User: The target is a DUF4129 domain-containing protein from Thermoleophilia bacterium.

Target sequence: MWPFRRRRFRELVNRQLSIFALDHERLVMEARTALVGYGTEQDPNQALQHYGEHDELAEQVEDHLDAMYRNFSFTLEPKAAQEYRREFARRAKAVYGDLLPRLTFDSDEDKLPE

Starting binder: SESEIKELAREALDEIVEENDIKLTEENKEEIVSEASSIVSKPLSELGLSVSEDGEGGISISNLLFDAVIQILSSSSIRDKIINN

Expert: All structures here are computed, so every effect on binding is a prediction rather than a measurement.

User: What does D67Q do, in the binder's third helix?

Expert: It is predicted to diminish binding sharply. Binder Asp67 forms a salt bridge with target Arg15 and rests against target Ile19. With glutamine, no reliable bound arrangement emerges. Glutamine can hydrogen bond but is neutral, which suggests that the negative charge matters here. The starting design remains the incumbent.

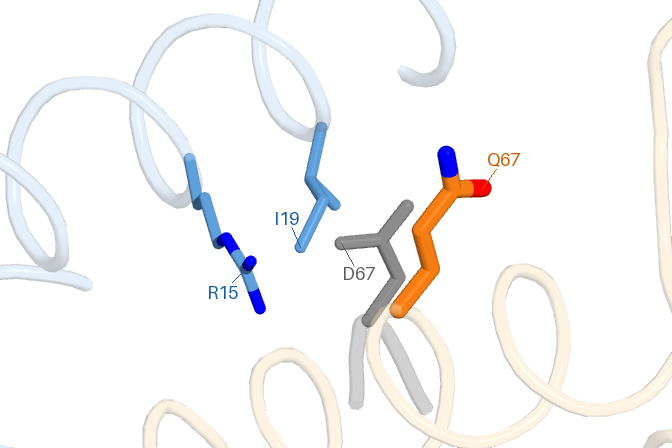
D67Q beside target Arg15 and Ile19, with the old side chain gray, the new one orange and target residues blue. In every panel, a dashed line is a polar contact in that particular model; some don't hold up in repeat predictions, and the text doesn't count them.

User: And N20F, in the first helix?

Expert: This variant is expected to be a stronger binder. Asn20 touches only target Phe9, whereas phenylalanine packs against the target's Arg8, Phe9 and Leu12, although binder Ile70 loses touch with Leu12. An aromatic ring probably covers this largely nonpolar patch better than a small amide. N20F joins the incumbent.

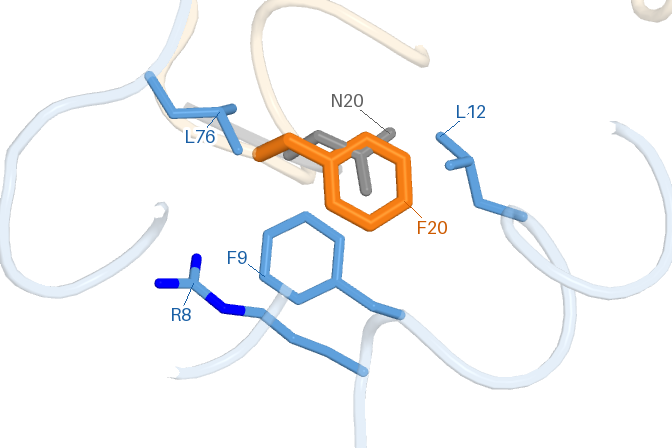
N20F with target Arg8, Phe9, Leu12 and Leu76.

User: What about F20R at the same position?

Expert: The mutation is predicted to diminish binding greatly. Phe20's packing gives way to a complex that cannot be modeled with confidence. Arginine likely fares poorly because it brings a positive charge to a greasy patch beside target Arg8. Phe20 stays.

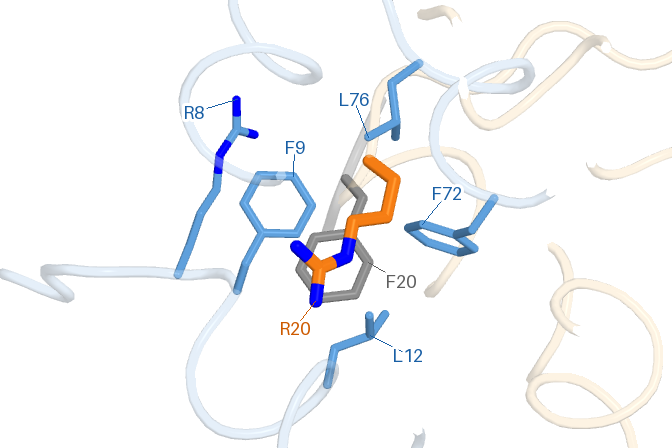
F20R laid onto the earlier design's pose, with target Arg8, Phe9, Leu12, Phe72 and Leu76.

User: How does D21A fare, in the following loop?

Expert: A weaker binder is expected. Asp21 pairs with target Arg8, while alanine merely grazes target Glu77. Binder Glu19 and Phe20 also lose contacts with Arg8, though binder Ile70 regains target Leu12. The salt bridge may hold Arg8 in place for its neighbors, and the incumbent keeps it.

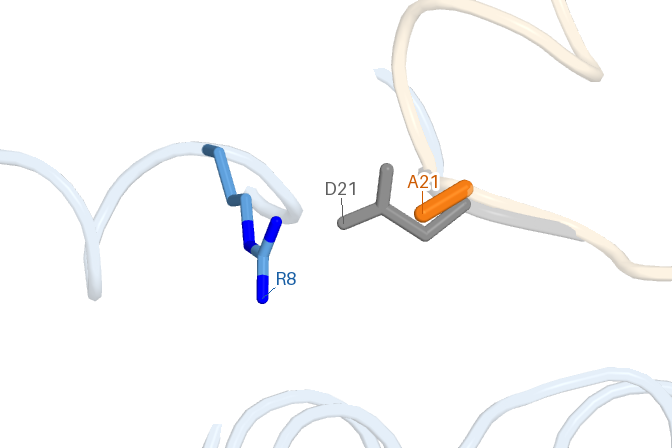
D21A with target Arg8.

User: What happens with L73V in the third helix?

Expert: It is predicted to diminish binding severely. Leucine and valine both pack against target Phe72, so the contacts don't explain the loss. Valine's shorter reach and lower helix propensity are possible causes. Leu73 is retained.

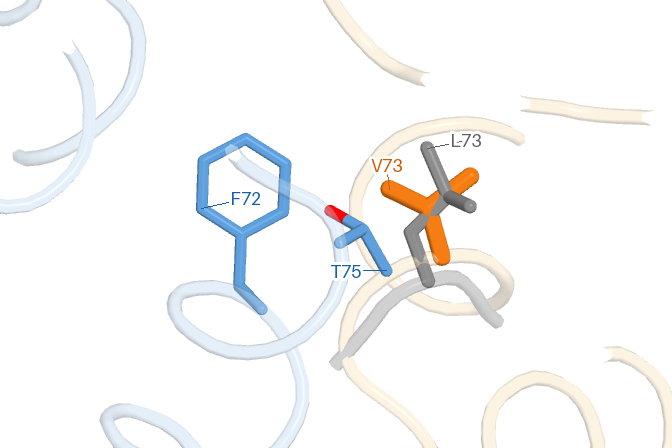
L73V with target Phe72 and Thr75.

User: And the charge reversal E19R, in the first helix?

Expert: Binding is predicted to stay about the same. Glu19's salt bridge with target Arg5 disappears, but the backbone hydrogen bond to target Arg8 survives, and binder Asp21 gains a backbone bond with target Glu77. That salt bridge seems dispensable. The incumbent is unchanged.

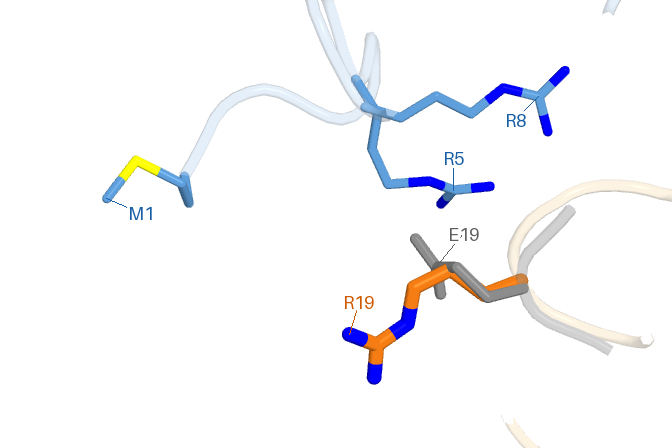
E19R with target Met1, Arg5 and Arg8.

User: What does the loop mutation I22F do?

Expert: The variant is expected to bind about as well as the incumbent. Ile22 contacts target Phe72, and phenylalanine also reaches the target's Thr75 and Leu76. Nearby, binder Asp21 gains contact with target Glu77, binder Lys23 shifts from Glu77 to Thr75, and binder Glu19 loses its bond to target Arg8. These changes may cancel out. Ile22 stays.

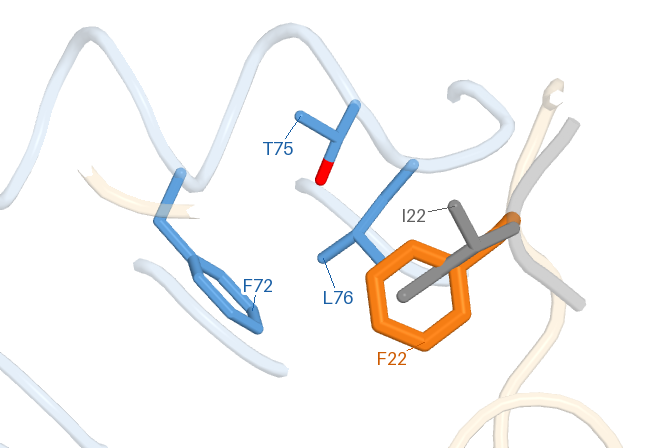
I22F with target Phe72, Thr75 and Leu76.

User: Back at position 20, how does F20D compare?

Expert: This is expected to be a far weaker binder. Aspartate only brushes the target's Arg8, Phe9 and Leu12, where the ring sits snugly. Since both charges fare badly here, the site appears to favor nonpolar bulk. Phe20 is kept.

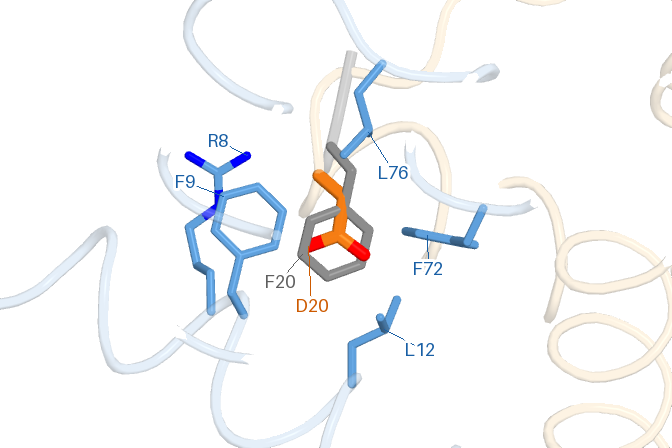
F20D with target Arg8, Phe9, Leu12, Phe72 and Leu76.

User: What about S74L, in the third helix?

Expert: It is predicted to diminish binding. Ser74 hydrogen bonds to target Gln16 and, through its backbone, to target Asn71. Leucine trades these bonds for packing against the target's Leu12, Gln16 and Phe72. The binder's loop gains some contact, but its Phe20, Ile70 and Leu73 each lose a partner, suggesting that the extra bulk displaces them. Serine remains.

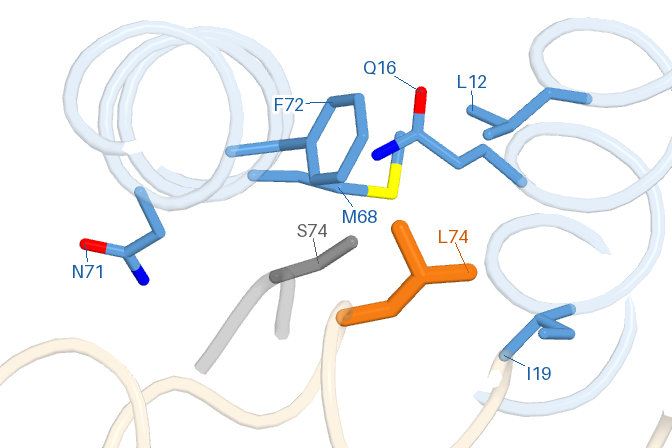
S74L with target Leu12, Gln16, Ile19, Met68, Asn71 and Phe72.

User: How does I83K do, in the fourth helix?

Expert: The mutation is predicted to boost binding. Ile83 lies against target Phe74, whereas lysine makes no lasting target contact, and binder Ile78 now meets target Asn71. The contacts don't clearly explain the gain, though lysine may suit a partly exposed position and let the helix settle differently. I83K is carried forward.

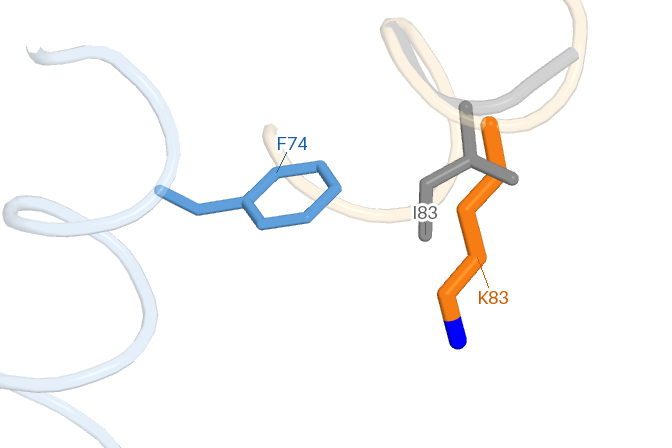
I83K with target Phe74.

User: And Q71K, in the third helix?

Expert: Little change in binding is predicted. Binder Gln71 skims the target's Ile19 and Asp23, while lysine packs against Ile19 and forms a salt bridge with Asp23. Exposed charge pairs often add little because water competes for them, which may apply here. The incumbent keeps glutamine.

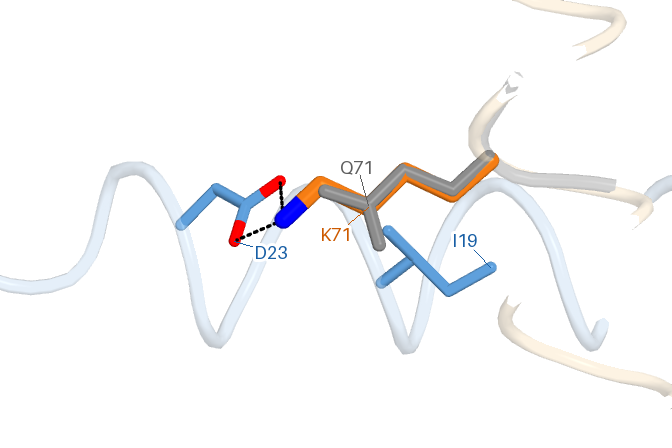
Q71K with target Ile19 and Asp23.

User: What does S76Y do in the fourth helix?

Expert: A much weaker binder is expected. Serine and tyrosine both make only glancing contact with target Asn71, but binder Ile78 loses its packing there. The large ring may not fit without shifting the helix. Ser76 stays.

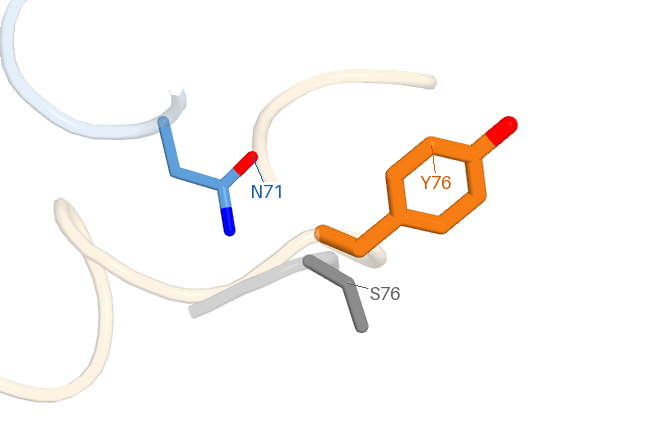
S76Y with target Asn71.

User: How about E15K, in the first helix?

Expert: It is predicted to leave binding essentially unchanged. Neither glutamate nor lysine holds a steady target contact in this round, which probably explains why the charge matters little. The mutation is not adopted.

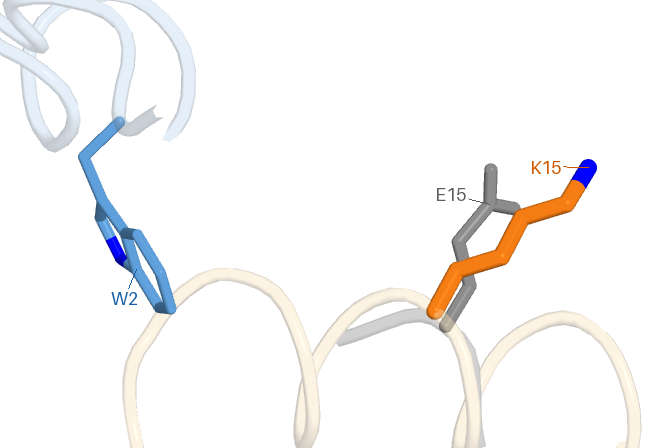
E15K with target Trp2.

User: What follows from R79Q, in the fourth helix?

Expert: The variant is expected to be a weaker binder. Arg79 hydrogen bonds to the backbone of target Arg70 and lies against target Phe74. Glutamine instead bonds to and packs against target Asn71. Binder Ser76 picks up Asn71 and binder Lys83 reaches Phe74, while binder Ile78 loses Asn71. Arginine's length and flat, charged tip probably suit the aromatic ring better, and it is retained.

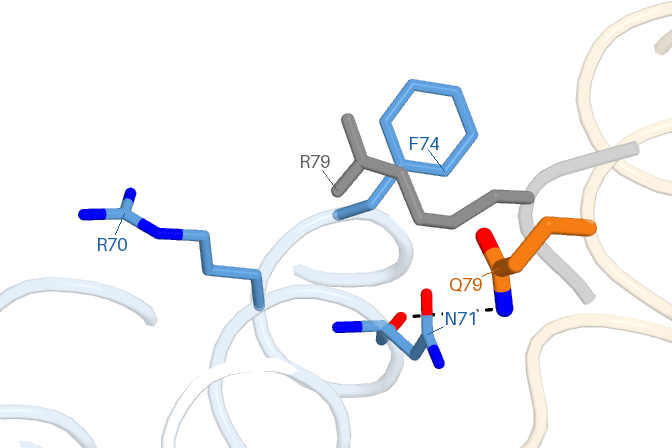
R79Q with target Arg70, Asn71 and Phe74.

User: And its neighbor, I78M?

Expert: This mutation is predicted to boost binding. Ile78 packs against the target's Asn71 and Thr75, while methionine has no steady target contact. Binder Ile82 also loses Thr75, but binder Ser76 gains a hydrogen bond to Asn71 and binder Lys83 settles against target Phe74. The benefit may come from reseating the helix, though those same new contacts accompany R79Q, so they cannot be the whole explanation. I78M enters the incumbent.

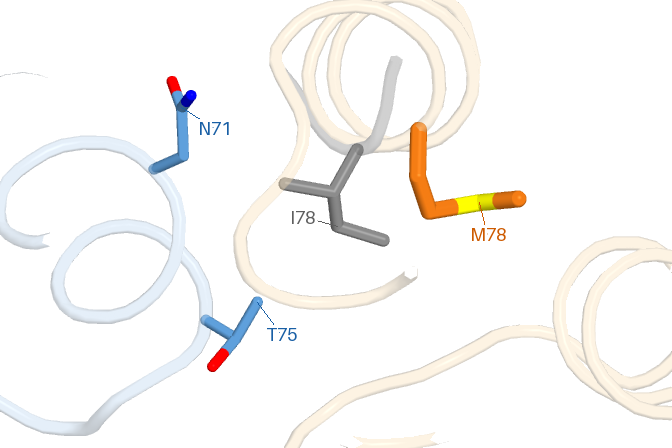
I78M with target Asn71 and Thr75.

User: What does S76H do?

Expert: It is predicted to diminish binding drastically. Ser76 now hydrogen bonds to target Asn71, which histidine hardly touches. Together with the tyrosine result, this suggests there is little room for a ring. Serine is kept.

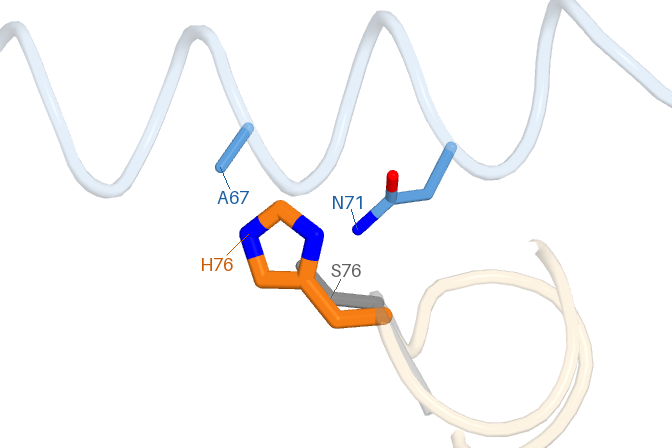
S76H with target Ala67 and Asn71.

User: Which design comes out best?

Expert: The one carrying N20F, I78M and I83K. It is expected to be a far stronger binder than the starting design, and its interface is modeled with confidence.

Final binder: SESEIKELAREALDEIVEEFDIKLTEENKEEIVSEASSIVSKPLSELGLSVSEDGEGGISISNLLFDAVIQILSSSSMRDKIKNN

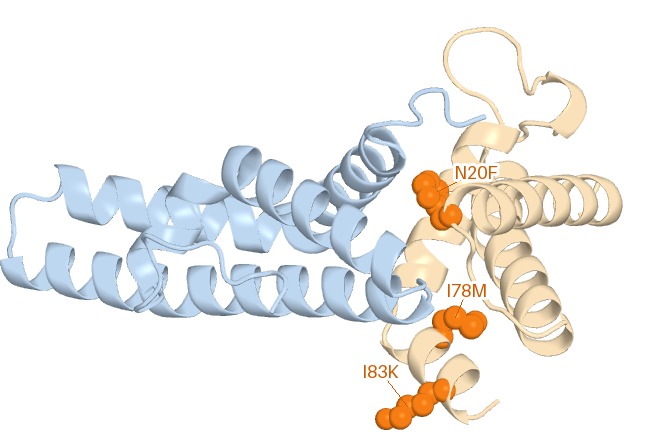
The whole final complex, with the target pale blue, the binder pale orange and side chains that differ from the start as orange spheres.

User: What does this target want from a binder?

Expert: The predictions favor an aromatic ring at binder position 20, covering the target's Trp2, Arg8, Phe9 and Leu12, and acidic side chains at binder positions 21 and 67, pairing with target Arg8 and Arg15. They favor leucine at binder position 73 against target Phe72, small hydroxyl side chains at 74 and 76 for target Gln16 and Asn71, and arginine at 79 beside target Phe74. Binder Ile70 also packs along the target's Arg15, Gln16 and Ile19, though no round tests it.

At binder positions 78 and 83, methionine and lysine are preferred to isoleucine, perhaps indirectly, while 15, 19, 22 and 71 tolerate the substitutions tried. The predictions argue against charge at 20, neutral replacements at 21, 67 or 79, valine at 73, and bulk at 74 or 76. Extra contacts alone do not reliably improve predicted binding.